# Shaping a nanobody to fit a ferredoxin

The target is a ferredoxin from Acidobacteriota: MPGAFRFAGVMALVRVAAAADLGADSVLEVLVGDTPYAICNVGGKITALYGICPHRGGPLGQGAIAGQNVLCPWHAWEWNCATGVNDMDPSKKVAVCDLKIEGGEILLSLPD

The starting nanobody, numbered sequentially along its chain, is: EVQLVESGGGLVQAGDSLRLSCTASGRTLGDDAVAWFRQAPGKEREFVSVIFLRPGKTDYADSVRGRFSISADSAKNTVYLQMNSLKPEDTAVYYCAVMSEPRWMLREREELYDHWGQGTQVTVSS

Structure prediction before any mutation:
């Protein structure tokens, strides 16, 4: 659907990490198949982004938390952990992935 | 191949300001990181400041933070180091260097800088 938000008609929940393994103000790279995701913890709020930096493909999940943003380890581009929006250019965005925390586990909600 | 030429060094009094320039030629700097390092007599070369040209992010050694400011003018293919409140311990040869494959997490590692200028002497007398 052109211009529409992607909506999984069939959603798959994928366990990717224990919540206890993701400390405050840290980011963790997880893989689902070959696809990387960045799991961010900002002040106790856990969010997930697609793990490839739009600038040059740097691995966002291997970066660091800077305020509300994840910082790409290559060129230090920053993306809001909740919205995916770039800190300097609001027209640039990394895709946000829905997640749940159930029984202490982080589950990504991904299209089937 | 990029070549770097520093200028703006000289002899000044403590408390004075200087602005160093690093002009690149051979190609236009784009996604590069450009840093200043310095080497005082009898000491190892040390990191001073860096700018990642895109997105314009900067960092500074603790010894110069708040006194030095790095900036770039892309139209002139030039990076500047504004040095304020100079102290005798700032006396050194200042080198401009480029990291053509930048890595923010390794920005202070001089061995990752693949092109270097000749250096410009800054001397701060008390």
């Amino acid at each position: 659907m052109p211009g529409a938000f992607r909506f999984a008609g069939v959603m798959a929940l994928v366990r990717v990490a224990a919540a206890a393994d993701l400390g405050a103000d840290s980011v963790l790279e997880v893989l689902v198949g070959d696809t990387p995701y960045a799991i961010c913890n900002v002040g106790g709020k856990i969010t997930a982004l697609y793990g490839i930096c739009p600038h040059r493909g740097g691995p966002l999940g291997q970066g660091a938390i800077a305020g509300q943003n994840v910082l790409c380890p290559w060129h230090a581009w920053e993306w809001n952990c909740a919205t995916g929006v770039n800190d300097m250019d609001p027209s640039k965005k990394v895709a946000v992935c829905d997640l749940k925390i159930e029984g202490g586990e982080i589950l990504l909600s991904l299209p089937d | 191949e990029v070549q770097l030429v520093e200028s703006g060094g000289g002899l000044v009094q403590a408390g004075d300001s200087l602005r160093l320039s690093c002009t690149a030629s051979g190609r236009t700097l784009g996604d590069d990181a450009v840093a200043w390092f310095r080497q005082a007599p009898g000491k190892e070369r040390e990191f001073v400041s860096v700018i990642f040209l895109r997105p314009g992010k900067t960092d500074y050694a603790d010894s110069v933070r708040g006194r030095f400011s790095i900036s770039a003018d892309s139209a002139k293919n030039t990076v500047y180091l504004q040095m304020n409140s100079l102290k005798p311990e700032d006396t050194a040869v200042y080198y401009c260097a480029v990291m053509s494959e930048p890595r923010w997490m390794l920005r202070e590692r001089e061995e990752l800088y693949d092109h270097w200028g000749q250096g410009t002497q800054v001397t701060v007398s008390s």

All structures here, and all verdicts on whether binding rises, falls or holds, come from computation rather than measurement.

## The binder's loops around target His55 and Leu71 to Glu78

Q: The binder's Arg54, in CDR2, makes a backbone hydrogen bond to target Trp77. In CDR3, Glu101 has no lasting target contact and Met105 rests on target Pro73. Does Arg54→Tyr/Glu101→Val/Met105→Gly improve the fit?

A: No, predicted binding is about unchanged, so the start remains the working design. Tyr54 keeps the bond and adds packing on target His55 and Trp77, while Gly105 only grazes Pro73. A gain and a loss may cancel.

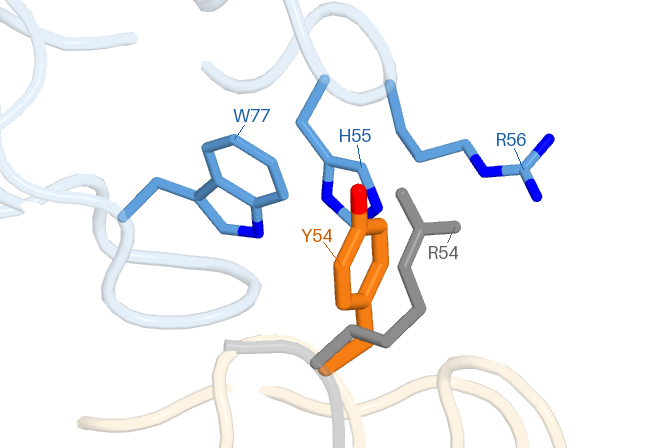
Arg54→Tyr, with the old side chain gray, the new one orange, and target His55, Arg56 and Trp77 blue. These views use one predicted model apiece and draw its polar contacts as dashes; a bond that most other predictions lack is treated as absent in the text.

Q: Binder Asp31, in CDR1, lies against and hydrogen-bonds to target His55 and forms a salt bridge with target Arg56. Arg54 bonds to target Trp77, and CDR3's Pro102 touches target His75. Is the Asp31→Glu/Arg54→Pro/Pro102→Met mutant a stronger binder than the working design?

A: No, it is predicted to be weaker and is dropped. No reliable bound structure emerges, so the loss cannot be traced to any one change.

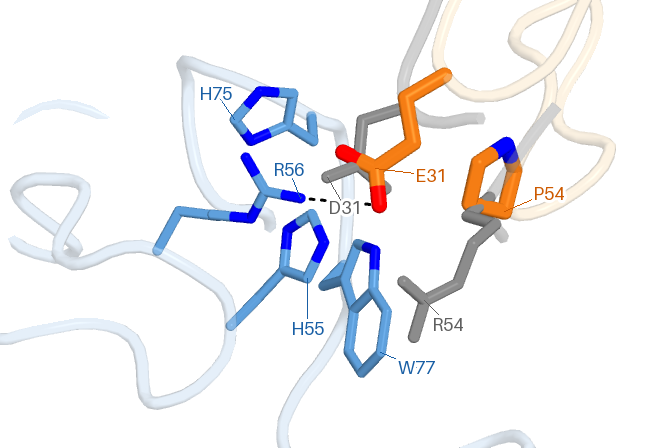
Asp31→Glu/Arg54→Pro near target His55, Arg56, His75 and Trp77.

Q: Binder Trp104, in CDR3, packs against target Leu71 and Ala76, and its backbone hydrogen-bonds to that of target Pro73 and Trp74. Is the Trp104→Tyr mutant a stronger or weaker binder?

A: Stronger, by prediction, and it becomes the working design. Tyrosine makes the same contacts, so they do not explain the gain. Its smaller ring may simply settle more easily on this nonpolar patch.

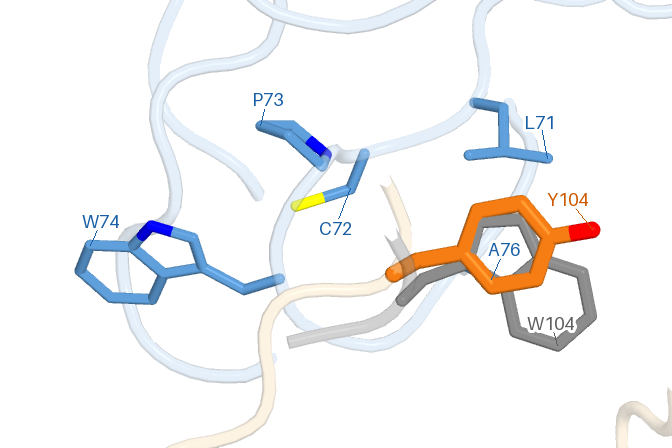
Trp104→Tyr beside target Leu71, Pro73, Trp74 and Ala76.

Q: Binder Lys57, in CDR2, lies along target Leu71 and Ala76 and forms a salt bridge with target Glu78. Does Lys57→Val favour binding or disfavour it?

A: It disfavours it in the model, so lysine stays. Valine retains only the Ala76 contact. Elsewhere, binder Phe52, Arg54 and Tyr104 gain packing, and Arg54 moves away from target Arg56 but loses its bond to Trp77. The missing salt bridge is a likely cost, since valine has neither lysine's reach nor its charge.

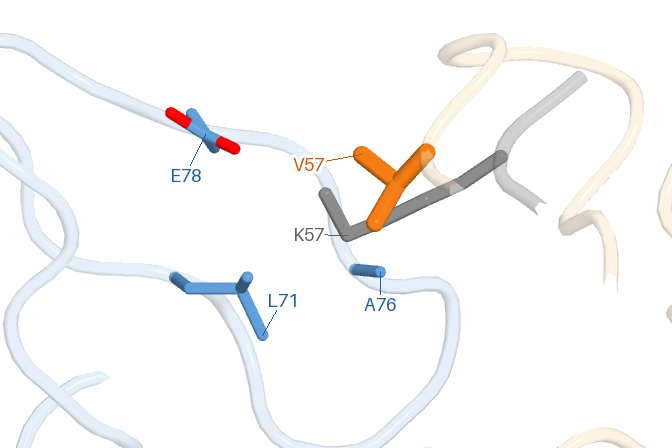
Lys57→Val with target Leu71, Ala76 and Glu78.

Q: Binder Arg103, in CDR3, leans on target Trp74. Arg103→Gly would impair recognition of the target: true?

A: True, predicted recognition suffers badly, and arginine stays. The mutant cannot be placed with confidence. Glycine removes the side chain that covers the tryptophan and may also loosen the loop.

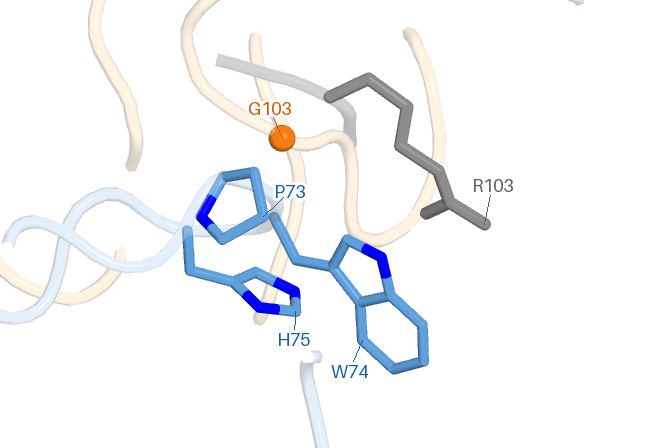
Arg103→Gly laid onto the earlier design's pose, with target Pro73, Trp74 and His75.

Q: Binder Arg54 bonds to target Trp77 and sits near target Arg56, which is also positive. Is the Arg54→Gln mutant going to bind worse?

A: No, it is expected to bind better, and the change is kept. Neutral glutamine preserves the backbone hydrogen bond, and probably helps by removing the repulsion between like charges without adding bulk.

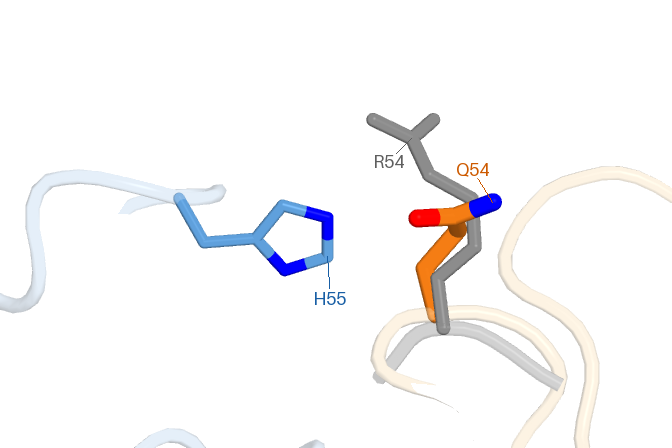
Arg54→Gln next to target His55.

## CDR3 and the surface around target Gly63 and Pro73

Q: In the working design, Met105 touches target Ala64 and Pro73 and shares a backbone hydrogen bond with the latter. Does Met105→Leu improve complementarity?

A: Yes, computed binding improves, and leucine is carried forward. It sits against target Gly63 and Pro73, without the Ala64 contact or the hydrogen bond. A branched, less flexible side chain may suit this surface, though the contacts alone do not show why.

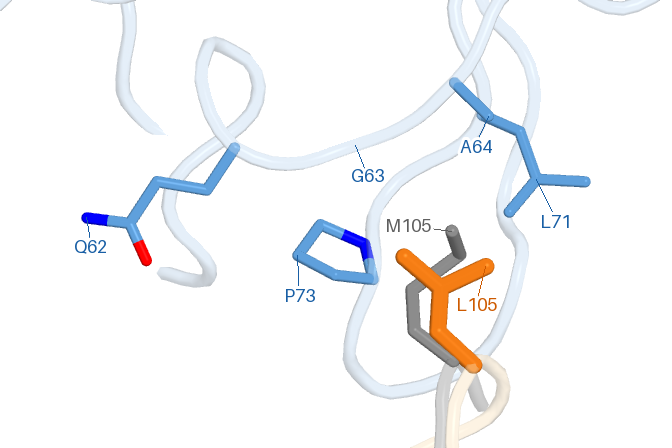
Met105→Leu with target Gln62, Gly63, Ala64, Leu71 and Pro73.

Q: Binder Leu112, further along CDR3, makes no consistent contact with the target. Is the Leu112→Ala mutant a stronger binder than the working design?

A: No, it is predicted to be much weaker and is set aside. Ala112 does not engage the target either, but binder Leu105 loses its hold on target Gly63 and Pro73. In this sequence, Leu112 may help position the loop.

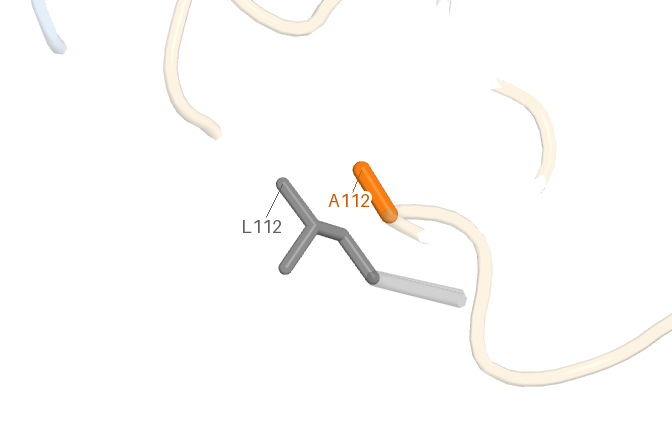
Leu112→Ala, with no target residue near enough to draw.

Q: Binder Leu105 meets target Gly63 and Pro73, while Glu111 and Leu112 have no regular partner on the target. Is the Leu105→Phe/Glu111→Asp/Leu112→Ala mutant a stronger or weaker binder?

A: Stronger in the model, and all three changes enter the working design. Phe105 spans target Gly63, Ala64 and Pro73, and binder Tyr104 now packs against Pro73 too. The broad ring is a plausible contributor, but no mutant isolates it. Leu112→Ala, harmful alone, is accommodated here, so its effect depends on the rest of the loop.

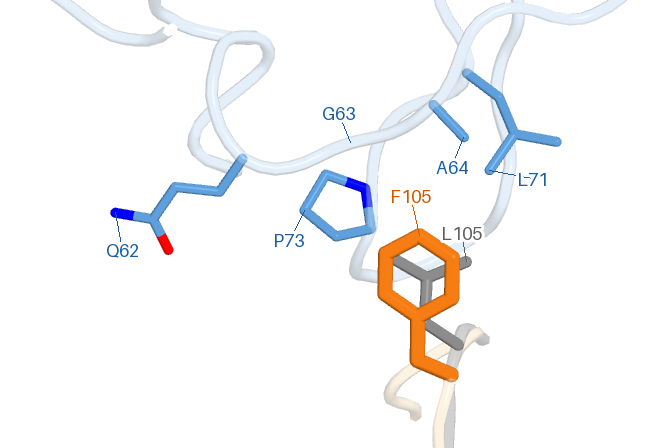
Leu105→Phe with target Gln62, Gly63, Ala64, Leu71 and Pro73.

Q: Binder Gln54 bonds to target Trp77, Tyr104 covers target Leu71, Pro73 and Ala76, and Phe105 covers target Gly63, Ala64 and Pro73. Does Gln54→Tyr/Tyr104→Trp/Phe105→Gly favour binding or disfavour it?

A: It strongly disfavours predicted binding and is discarded. Tyr54 picks up target His55 and binder Lys57 regains target Leu71, but Trp104 loses the packing on Pro73 and Gly105 hardly reaches that residue. Stripping this patch probably matters, though the three effects cannot be separated.

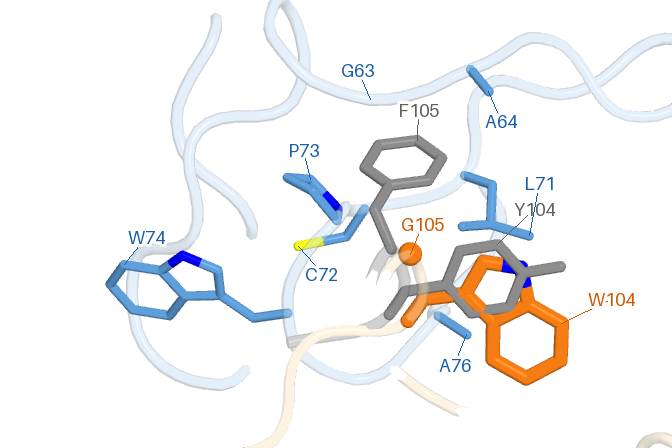
Tyr104→Trp/Phe105→Gly with target Gly63, Ala64, Leu71, Pro73, Trp74 and Ala76.

## Target His55 and Arg56, and the neighbouring nonpolar surface

Q: Binder Asp31 engages target His55 and Arg56, and by now also has a backbone hydrogen bond to target His75. Asp31→Glu would impair recognition: true?

A: True, modelled recognition is impaired, so aspartate stays. Glutamate keeps the His55 contacts and the salt bridge but loses the bond to His75. The charge is the same, so the extra length is the likely problem.

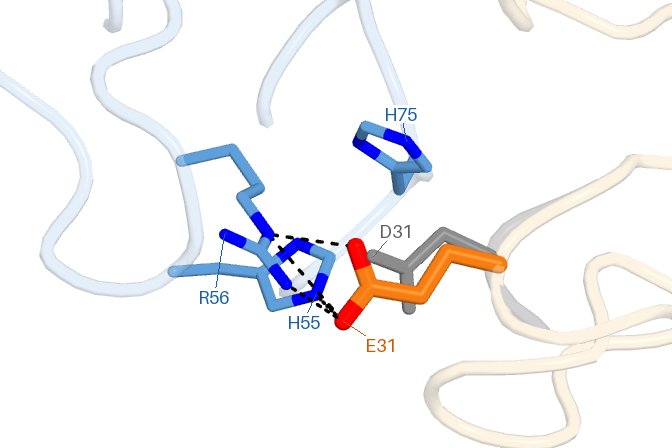
Asp31→Glu with target His55, Arg56 and His75.

Q: Binder Tyr104 rests on target Leu71, Pro73 and Ala76, with backbone bonds to Pro73 and Trp74. Is the Tyr104→Gln mutant going to bind worse?

A: Yes, far worse by prediction, and tyrosine is retained. Glutamine touches the same residues, and binder Pro55 even gains target Met88, so lost contacts are not the explanation. A flexible polar amide is presumably a poor substitute for a flat ring on nonpolar groups.

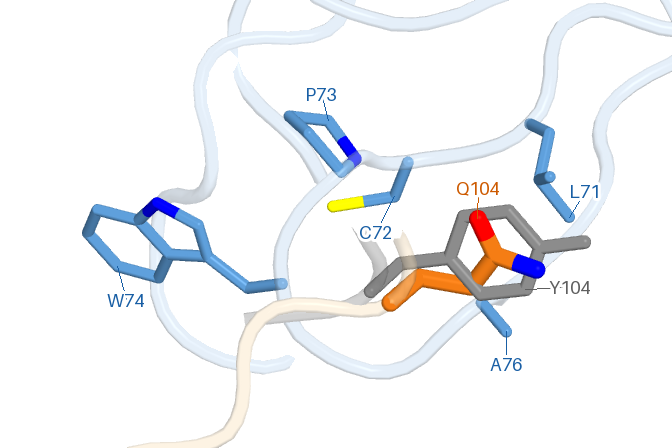
Tyr104→Gln beside target Leu71, Pro73, Trp74 and Ala76.

Q: Binder Pro55, in CDR2, sits against target Trp77. Does Pro55→Trp improve complementarity at the interface?

A: No, computed binding worsens sharply, and proline stays. The model finds no dependable arrangement for the complex. Tryptophan may be too large here, and the loop may need proline's rigidity.

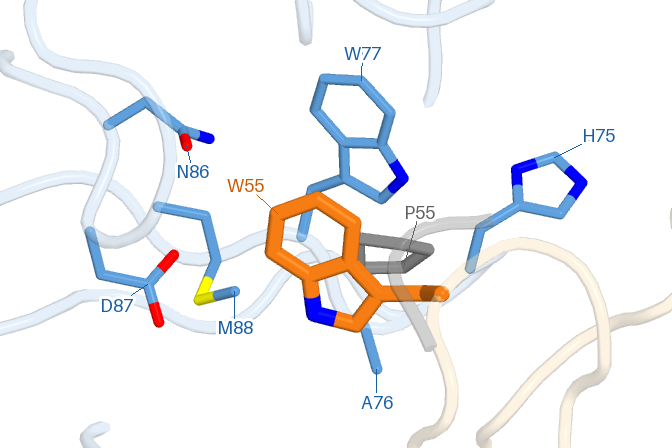
Pro55→Trp near target His75, Ala76, Trp77 and Met88.

Q: Binder Asp31 holds target His55, Arg56 and His75, Pro55 meets target Trp77, and Tyr104 lies on the patch around target Pro73. Is the Asp31→Thr/Pro55→Trp/Tyr104→Met mutant a stronger binder?

A: No, it is predicted to be far weaker and is not kept. Its placement is uncertain. Pro55→Trp does comparable harm alone, so little can be learned about the other two changes.

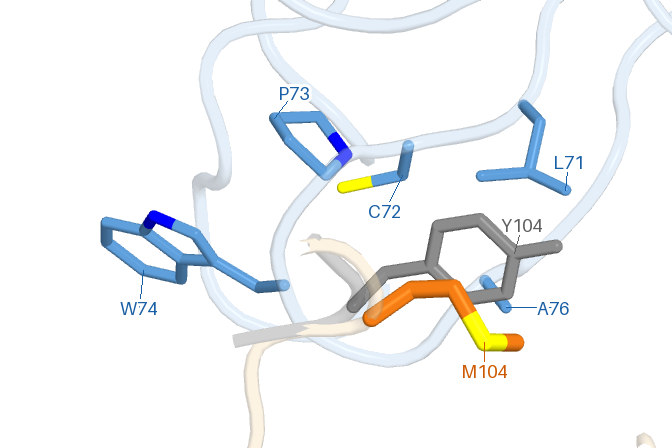
Tyr104→Met laid onto the earlier design's pose, with target Leu71, Pro73, Trp74 and Ala76.

Q: Binder Asp31 pairs its charge with target Arg56 and bonds to target His55 and His75. Is the Asp31→Ser mutant stronger or weaker than the working design?

A: Weaker in the model, so aspartate remains. Serine hydrogen-bonds to His55 and Arg56 but gives up the salt bridge, the His55 packing and the His75 bond. Together with the glutamate result, this suggests that both charge and length matter.

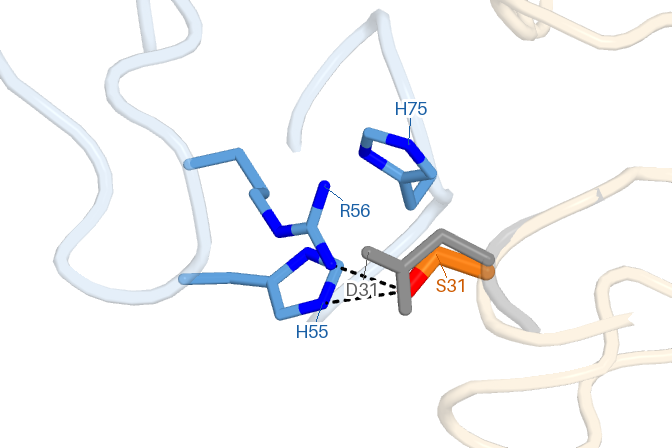
Asp31→Ser with target His55, Arg56 and His75.

## CDR2 and CDR3, from target Trp77 to Gly63

Q: Binder Gln54 makes a backbone hydrogen bond to target Trp77. Does Gln54→Trp favour binding or disfavour it?

A: It is predicted to disfavour it heavily, and glutamine stays. Tryptophan keeps the bond and adds packing on target His55 and Trp77, which leaves the loss unexplained. Its bulk may strain the surrounding fit, and more contact need not mean a better design.

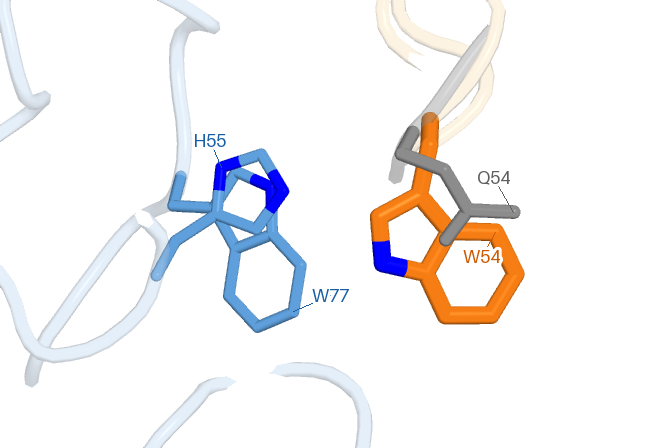
Gln54→Trp with target His55 and Trp77.

Q: Binder Phe105 lies across target Gly63, Ala64 and Pro73. Phe105→Arg would impair recognition: true?

A: True, computed recognition falls steeply, and phenylalanine is kept. Arginine only brushes Pro73 and loses the other contacts. This patch has no charge to pair with, so arginine probably prefers water.

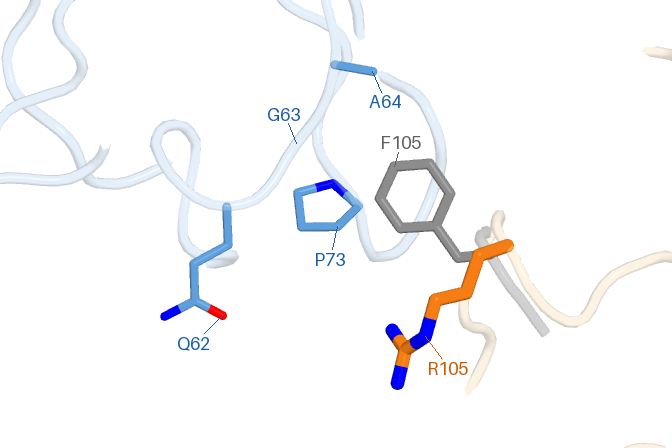
Phe105→Arg near target Gln62, Gly63, Ala64 and Pro73.

Q: Binder Asp31 engages target His55, Arg56 and His75, Pro102 also touches His75, and Phe105 covers target Gly63, Ala64 and Pro73. Is the Asp31→Gly/Pro102→Phe/Phe105→Arg mutant going to bind worse?

A: Yes, it is expected to bind much worse and is dropped. There is no trustworthy structure to inspect. Phe105→Arg is damaging alone and glycine cannot form the salt bridge, so the effect of Pro102→Phe remains unknown.

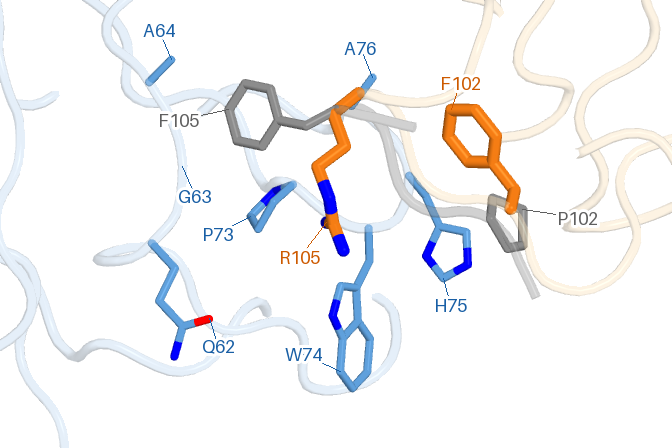
Pro102→Phe/Phe105→Arg with target Gly63, Ala64, Pro73, Trp74 and His75.

Q: Binder Phe52, in CDR2, packs against target His75, Lys57 meets target Ala76 and Glu78, and Phe105 spans target Gly63, Ala64 and Pro73. Does Phe52→Trp/Lys57→Met/Phe105→Tyr improve the fit?

A: No, predicted binding worsens greatly, and the working design stands. The modelled complex is too uncertain to assign contacts. Methionine cannot form the salt bridge to Glu78 and the larger aromatics may crowd the interface, but no single change can be blamed.

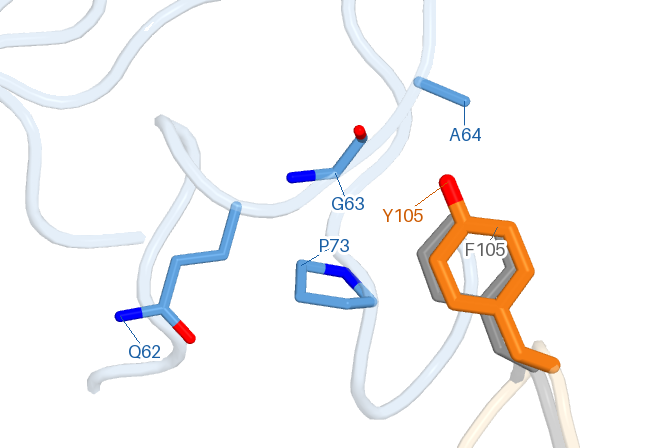
Phe105→Tyr near target Gln62, Gly63, Ala64 and Pro73.

## The interface as a whole

The best design overall is: EVQLVESGGGLVQAGDSLRLSCTASGRTLGDDAVAWFRQAPGKEREFVSVIFLQPGKTDYADSVRGRFSISADSAKNTVYLQMNSLKPEDTAVYYCAVMSEPRYFLREREDAYDHWGQGTQVTVSS

It carries Arg54→Gln/Trp104→Tyr/Met105→Phe/Glu111→Asp/Leu112→Ala. It is predicted to bind far better than the start, and its interface is modelled with confidence.

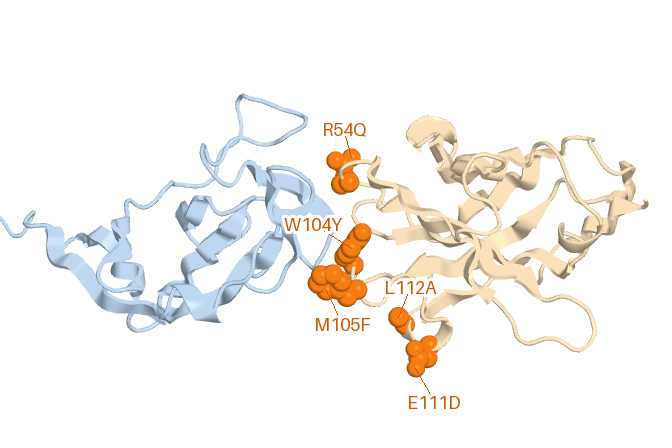
The final complex, with the target pale blue, the binder pale orange, and side chains that differ from the start as orange spheres.

The predictions favour a binder that covers the nonpolar surface around target Pro73 with CDR3. At binder position 104, which also pairs with the target's backbone, tyrosine does better than tryptophan and much better than glutamine. At 105 they favour a hydrophobic side chain, leucine or, alongside Asp111 and Ala112, phenylalanine.

They also favour two salt bridges: a short acidic Asp31 facing target Arg56, and a long basic Lys57 reaching target Glu78. Binder position 54 does best with neutral, modestly sized glutamine. Pro55 against target Trp77 and Arg103 against target Trp74 are worth preserving. Binder Phe52 and Pro102 both rest on target His75, though neither is tested alone.

The predictions argue against positive charge at binder positions 54 and 105, tryptophan at 54 and 55, and glycine at 103. They also advise against trimming Leu112 on its own, since a residue with no steady target contact may still support those that carry the interface.